Side-chain changes in a minibinder against a GNAT family N-acetyltransferase

The starting design was a helical minibinder of 66 residues, modelled with its second and third helices against a mostly helical surface of a GNAT family N-acetyltransferase from Gammaproteobacteria. All structures and effects described here were predicted by computer, not measured.

Target sequence: MELSFTNQAPNVDEFMLLRAKIGWKNPESTMVKKSLDNSIFHVCVYVESQLVGYGRIVGDGAMYFYLQDIIIDPDYQSHGIGKAVMQKIELFLADNAVSGATIALLAAYGKEEFYAKFGYSSRTGRPLGLGMCKFVA

Starting design: MSEEEKGREFFREAEEAAAEEGNEDLQDAIDFLRAEAKERGLSDAEAGRRLRRMLELQMPDWWKRR

This is the structural model for those sequences.
Amino acid sequence: MELSFTNQAPNVDEFMLLRAKIGWKNPESTMVKKSLDNSIFHVCVYVESQLVGYGRIVGDGAMYFYLQDIIIDPDYQSHGIGKAVMQKIELFLADNAVSGATIALLAAYGKEEFYAKFGYSSRTGRPLGLGMCKFVA
Amino acid sequence: MSEEEKGREFFREAEEAAAEEGNEDLQDAIDFLRAEAKERGLSDAEAGRRLRRMLELQMPDWWKRR
Repeated sequence: MELSFTNQAPNVDEFMLLRAKIGWKNPESTMVKKSLDNSIFHVCVYVESQLVGYGRIVGDGAMYFYLQDIIIDPDYQSHGIGKAVMQKIELFLADNAVSGATIALLAAYGKEEFYAKFGYSSRTGRPLGLGMCKFVA
Repeated sequence: MSEEEKGREFFREAEEAAAEEGNEDLQDAIDFLRAEAKERGLSDAEAGRRLRRMLELQMPDWWKRR
């Protein structure tokens, strides 16, 4: 199986399809398009013409880098795609996130150790507070 | 020492550390960067600098011990 990588943003349709395959609801395609257009980094993984892995960074490209949509097609698990996506992301961060920047993510349930391998730490409430989020309905 | 030699030496040191410690995550980062350097045509100096920065970000506890 040969993987092909690109930093070009995925098409809206293939991105939405990948999200749907892991059970995620998609907003309207215009919101998805805007979101992809405002991302500062993309990693897409293809097997032939099929998008099978993805990850992106949103943020200001200077002080704040937020990782989102680290997604691997369920039919392509156990092929090292998640590690490959993260390594591409980490190389981008090594080139672009200088001292003083904050890099953050909210891990999917059960994925904390996966991200810990790349230097991410859970915030435990001491000395820094817990992560916080809300979902807009 | 030239910047190219510094880059090559850093890879050698990192690889030796990975083997000595049995550190699969360190070896994975080294293997990734070696492949990227080949694909992008990076010089040894460029590759060494990037590997150093990646290890500083990915493995801060390991880096503090060095």

Below, residues numbered up to 66 belong to the binder, and all higher numbers to the target. From binder helix 2, F32 lay against target Q87, K88 and L91, flanked by salt bridges from D28 to K83 and from E36 to K88. From helix 3, R50 paired with target D95 and joined E36 and M54 around L91. Farther along, R53 rested on A94, and L57 on L93 and A94. Q58 hydrogen-bonded to Q87, lay against E90 and F118, and made a backbone-to-backbone hydrogen bond with G119.

1. E4→A + R50→L + Q58→M gave a predicted gain. L50 gave up the arginine's salt bridge but fitted against target L91, A94 and D95, while binder R40 took over the pairing with D95. M58 lost the hydrogen bond to Q87 and kept the contacts with E90, F118 and G119. M54 drew away from L91, and position 4, in helix 1, had no lasting contact before or after. Nonpolar side chains plausibly suited the surfaces around L91 and F118, although this mutant could not apportion the credit. It became the working design.

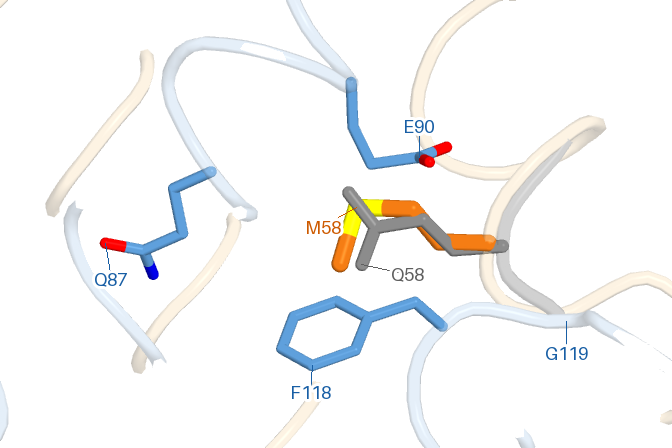
Q58→M beside target Q87, E90, F118 and G119, with the old side chain in gray, the new one in orange and target residues in blue. Throughout, dashed lines are the polar contacts of just the one model drawn; the description keeps to bonds found in a majority of the models.

2. F32→D + L57→S brought a large predicted loss. F32 had covered target Q87, K88 and L91, and L57 had covered L93 and A94. With small polar residues at both positions, the model could not place the binder reliably. The likely cause was the removal of hydrophobic surface from both contact helices at once.

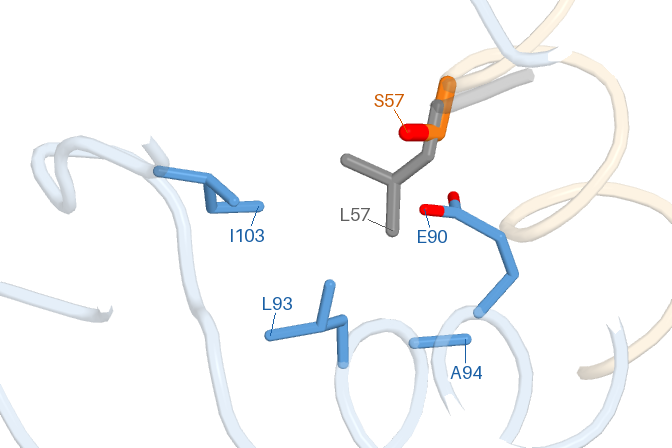
L57→S beside target E90, L93, A94 and I103.

3. F32→T + L33→W + L57→Y made the binder far less likely to bind, by the model. No dependable arrangement emerged, so only the old contacts offer clues. Threonine could hardly span Q87, K88 and L91 as the phenyl ring had. Larger aromatics may also have fitted poorly where L33 had grazed L91 and L57 had met L93 and A94.

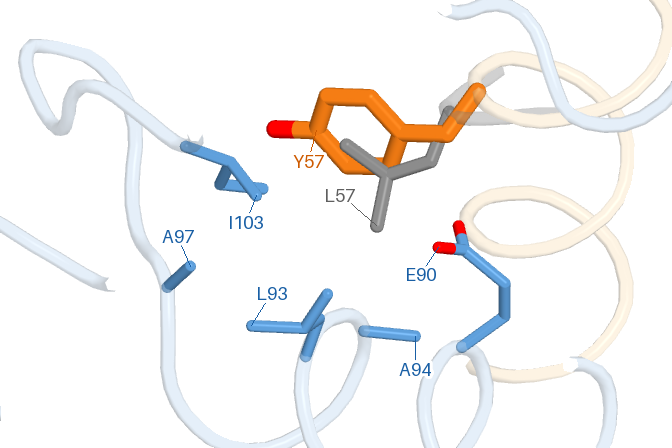
L57→Y with target E90, L93, A94, A97 and I103.

4. D28→N + L50→F + R53→Y produced a large predicted loss. In the working design, D28 paired with target K83, L50 lay on L91, A94 and D95, and R53 hydrogen-bonded to the backbone of A94. The mutant's placement was uncertain. Neutralizing the aspartate and crowding two rings onto neighboring turns of helix 3 could each have contributed.

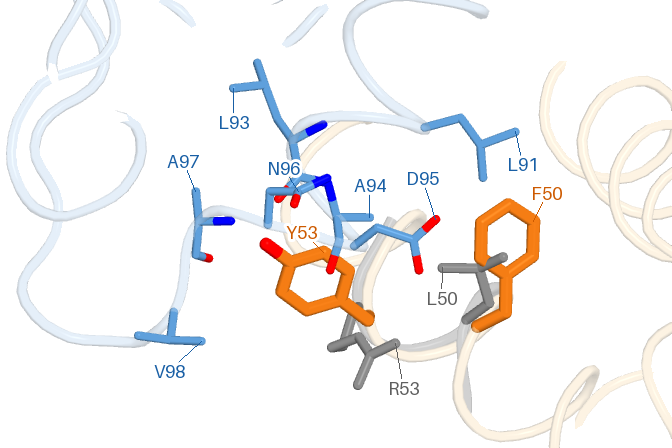
L50→F + R53→Y, overlaid on the working design's pose, near target L91, A94, D95 and A97.

5. With L33→I + E36→D, the predicted loss was large. I33 only brushed target L91, as leucine had. D36 still touched L91 but no longer formed the salt bridge to K88, presumably because aspartate is one methylene shorter than glutamate. Elsewhere M54 settled against E90, L91 and A94, and L50 left A94. Two conservative changes were thus enough to rearrange contacts on both helices.

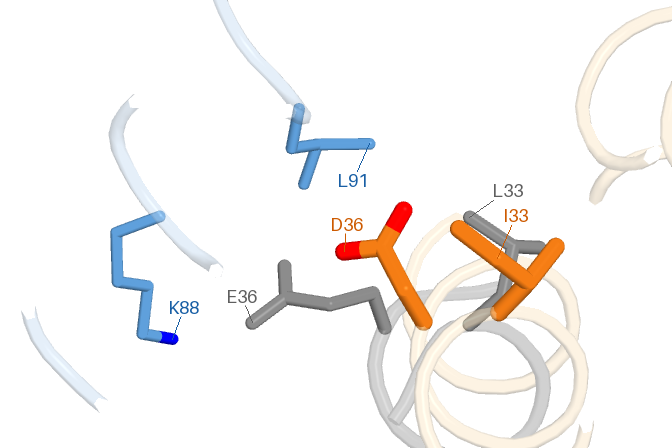
L33→I + E36→D beside target K88 and L91.

6. L50→Y + R53→I left the design far less likely to bind, by the model. The changes replaced the leucine lying on target L91, A94 and D95 and the arginine bonded to the A94 backbone, and no trustworthy complex resulted. Tyrosine may have been too bulky, and an isoleucine side chain cannot donate a hydrogen bond.

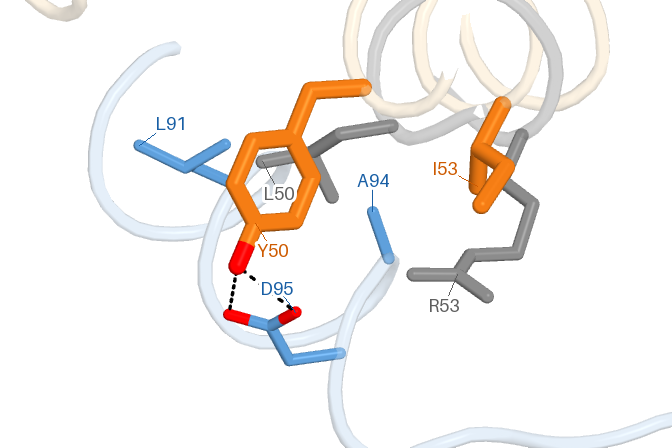
L50→Y + R53→I beside target L91, A94 and D95.

7. L57→R + M58→S led to a predicted loss. R57 exchanged the leucine's packing against target L93 and A94 for hydrogen bonds to the backbone of L93 and A97. S58 hydrogen-bonded to E90 and still touched F118, but lacked the backbone bond to G119. M54 gained contact with L91, and P60 with G119. The new polar bonds, which must compete with water, apparently did not repay what was given up.

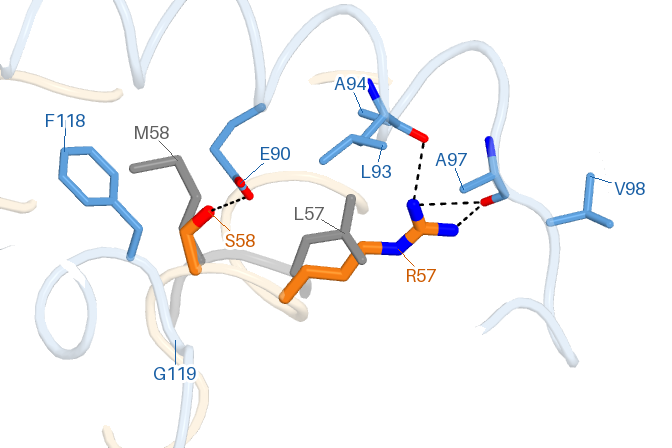
L57→R + M58→S with target E90, L93, A94, A97, F118 and G119.

8. L50→I + R53→M resulted in a large predicted loss. I50 made only glancing contact with target L91 and D95, and M53 merely brushed A94, where arginine had bonded to the backbone. M54 gained contact with L91. Isoleucine branches closer to the backbone than leucine and may have filled the site less well, though its effect could not be separated from that of the missing hydrogen bond.

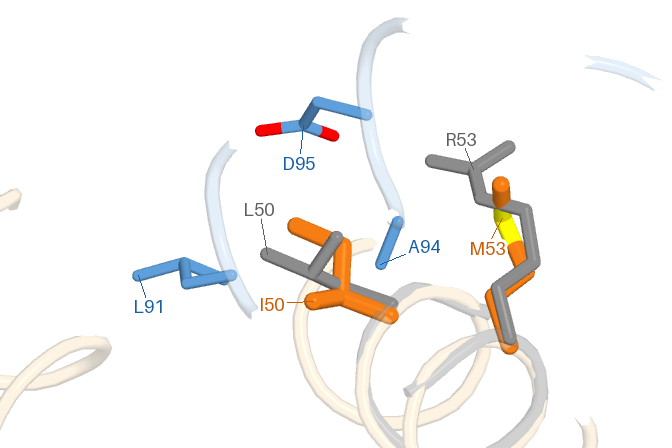
L50→I + R53→M near target L91, A94 and D95.

9. The mutant D28→W + L50→K + R53→Q was far less likely to bind, by the model. Its position on the target was unresolved. Tryptophan could not replace the salt bridge to K83, lysine brought a charge to the site beside L91 and A94, and glutamine had less reach than arginine toward the A94 backbone. Any of these might have mattered.

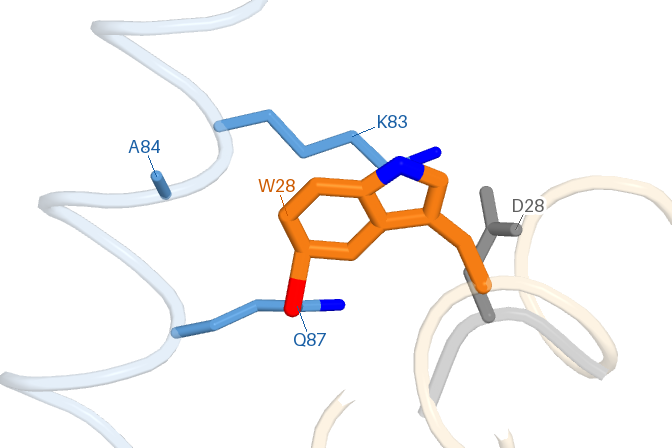
D28→W beside target K83, A84 and Q87.

10. D28→Y + M58→K gave a large predicted loss. Y28 lay against target K83 and Q87 in place of the salt bridge, and binder D25 paired with K83 instead. K58 kept the backbone bond to G119 and added a hydrogen bond to the backbone of K117, but lost the methionine's packing against E90 and F118. Since K83 still had a partner, that lost packing is a plausible explanation, but neither change was tested alone.

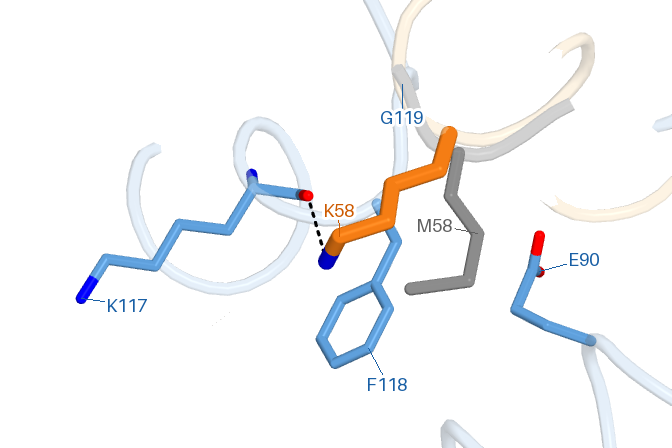
M58→K with target E90, K117, F118 and G119.

11. For E36→K + R40→F + M58→F, the model predicted a large loss. It found no convincing way to seat the binder. The helix 2 changes removed the partners of target K88 and D95, both of which had also touched L91, and K36 might have repelled K88. In helix 3, a rigid ring replaced the flexible methionine that had fitted against E90 and F118.

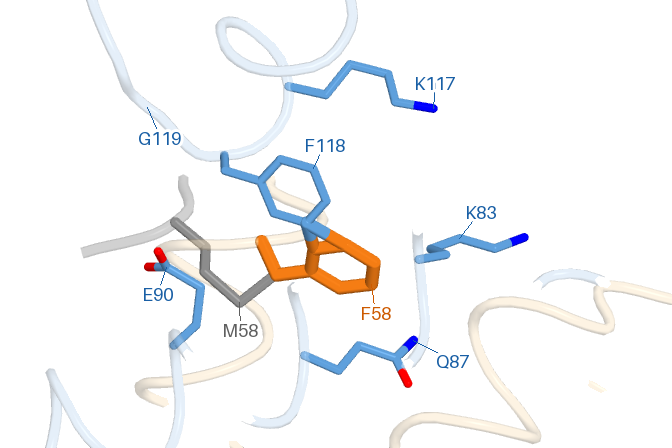
M58→F among target Q87, E90, K117, F118 and G119.

12. F32→L + R53→V + M54→L made binding far less likely, by the model. L32 reached only target Q87, whereas phenylalanine had also covered K88 and L91, and the nearby bridge from E36 to K88 disappeared. V53 touched A94 without bonding to its backbone. Closer contact of L54 with E90 and A94, and of P60 with G119, seemingly could not compensate.

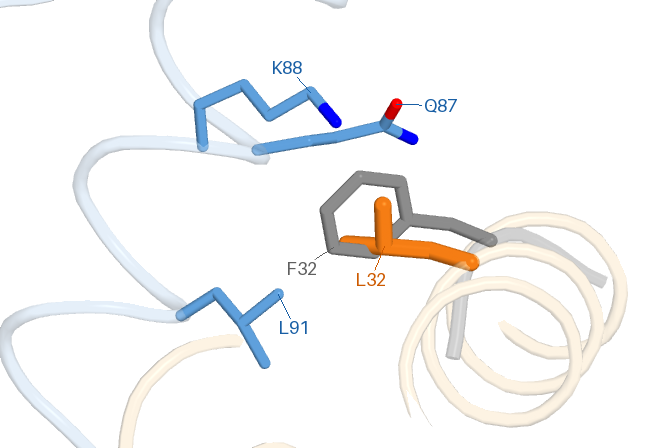
F32→L beside target Q87, K88 and L91.

13. L50→E alone caused a large predicted loss. Where leucine had nestled against target L91, A94 and D95, glutamate put a negative charge close to that of D95. Repulsion, together with the loss of nonpolar contact, was the probable reason.

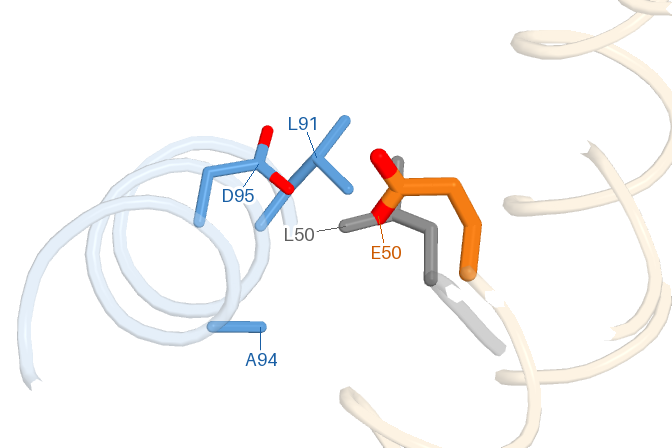
L50→E beside target L91, A94 and D95.

14. N23→D made the design less likely to bind, by the model. This binder loop position had no persistent contact with the target as either asparagine or aspartate, so the contacts do not explain the result.

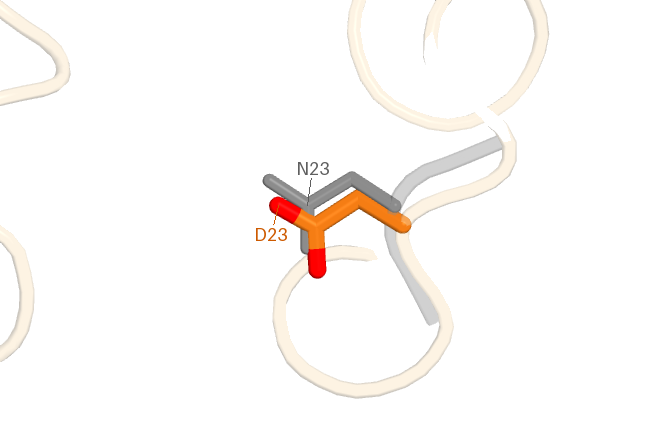
N23→D, with no target residue near enough to be drawn.

15. D28→Y + M54→G + L57→I came with a large predicted loss. The binder could not be placed with confidence. D28 had paired with target K83, M54 had lightly touched Q87, E90 and A94, and L57 had rested on L93 and A94. Besides altering those contacts, the changes may have weakened helix 3, since glycine and isoleucine favor helices less than the residues they replaced.

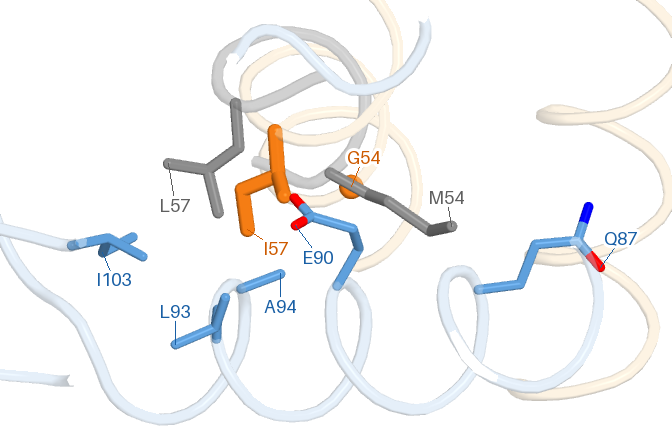
M54→G + L57→I, overlaid on the working design's pose, with target Q87, E90, L93, A94 and I103.

16. L33→M alone produced a predicted gain. Leucine had only skimmed target L91, whereas methionine packed against it, probably because its longer, unbranched chain reached farther from helix 2. E36 also settled against K88, and M54 against E90. Binder R49 replaced R40 as the partner of D95, and L50 lost contact with A94. The change was carried into the working design.

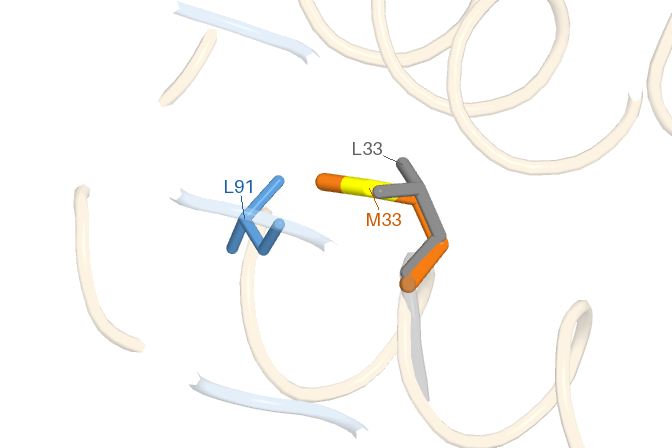
L33→M beside target L91.

17. L50→R, a return to the starting residue, gave a predicted loss. Arginine kept the leucine's contacts with target L91 and D95 and formed a salt bridge with D95, but the bridge from R49 disappeared. One ion pair had simply replaced another. With a neighboring arginine available for D95, leucine appeared to be the better use of position 50.

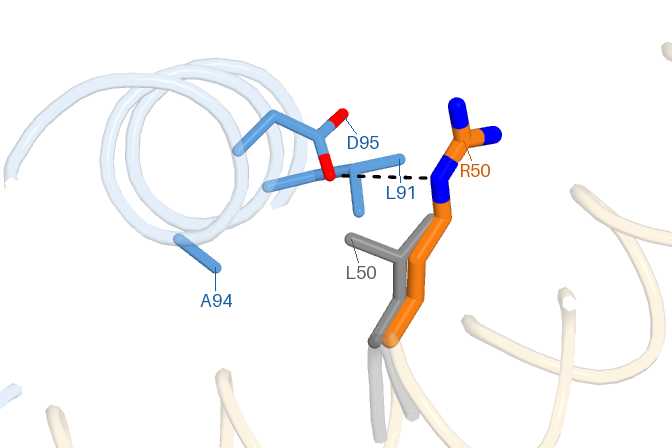
L50→R beside target L91, A94 and D95.

18. With A29→T + E56→A, the binder was more likely to bind, by the model. Position 29, in helix 2, grazed target Q87 both before and after, and position 56, in helix 3, had no lasting contact in either form. L50 regained its contact with A94. An indirect adjustment of the helices is possible, but the contacts of the changed residues do not explain the gain. Both changes were kept.

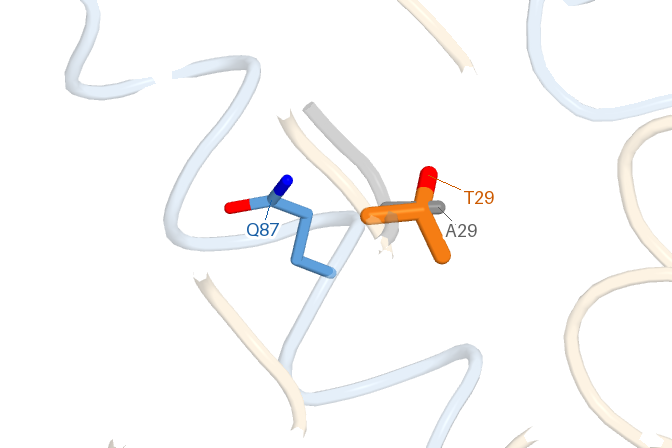
A29→T beside target Q87.

The best design overall was mutant 18, which carried E4→A + A29→T + L33→M + R50→L + E56→A + Q58→M. By the model, it was far more likely to bind than the starting design, and its interface was predicted with confidence.

Final design: MSEAEKGREFFREAEEAAAEEGNEDLQDTIDFMRAEAKERGLSDAEAGRLLRRMLALMMPDWWKRR

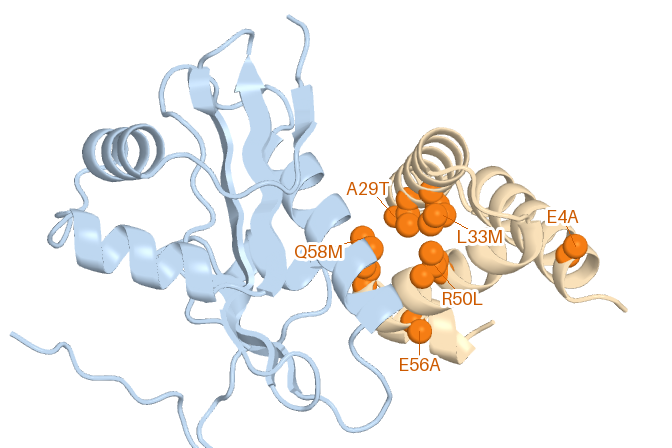
The whole final complex, with the target in pale blue, the binder in pale orange and side chains that differ from the start as orange spheres.

The predictions favor a binder that surrounds target L91 with nonpolar side chains of suitable shape: phenylalanine at 32, which also spans Q87 and K88, methionines at 33 and 54, and leucine at 50. Leucine at 57 extends this surface over L93 and A94, and methionine at 58 covers E90 and F118 while its backbone bonds to G119. Around that center they favor complementary charges, with binder D28 facing K83, E36 facing K88, and an arginine, finally R49, facing D95. R40 adds contact with L91, and R53 supplies hydrogen bonds to the backbone of A94 and A97.

The evidence is most direct for M33 and L50, where single changes were compared; the other interface preferences rest on combined changes. The predictions argue against an acid at 50 beside target D95 and, for unexplained reasons, against aspartate at 23. More tentatively, they disfavor smaller residues at 32, polar replacements at 57 and 58, aromatic or β-branched residues at 50, 53 and 57, and removing or shortening the acids that face the target's lysines.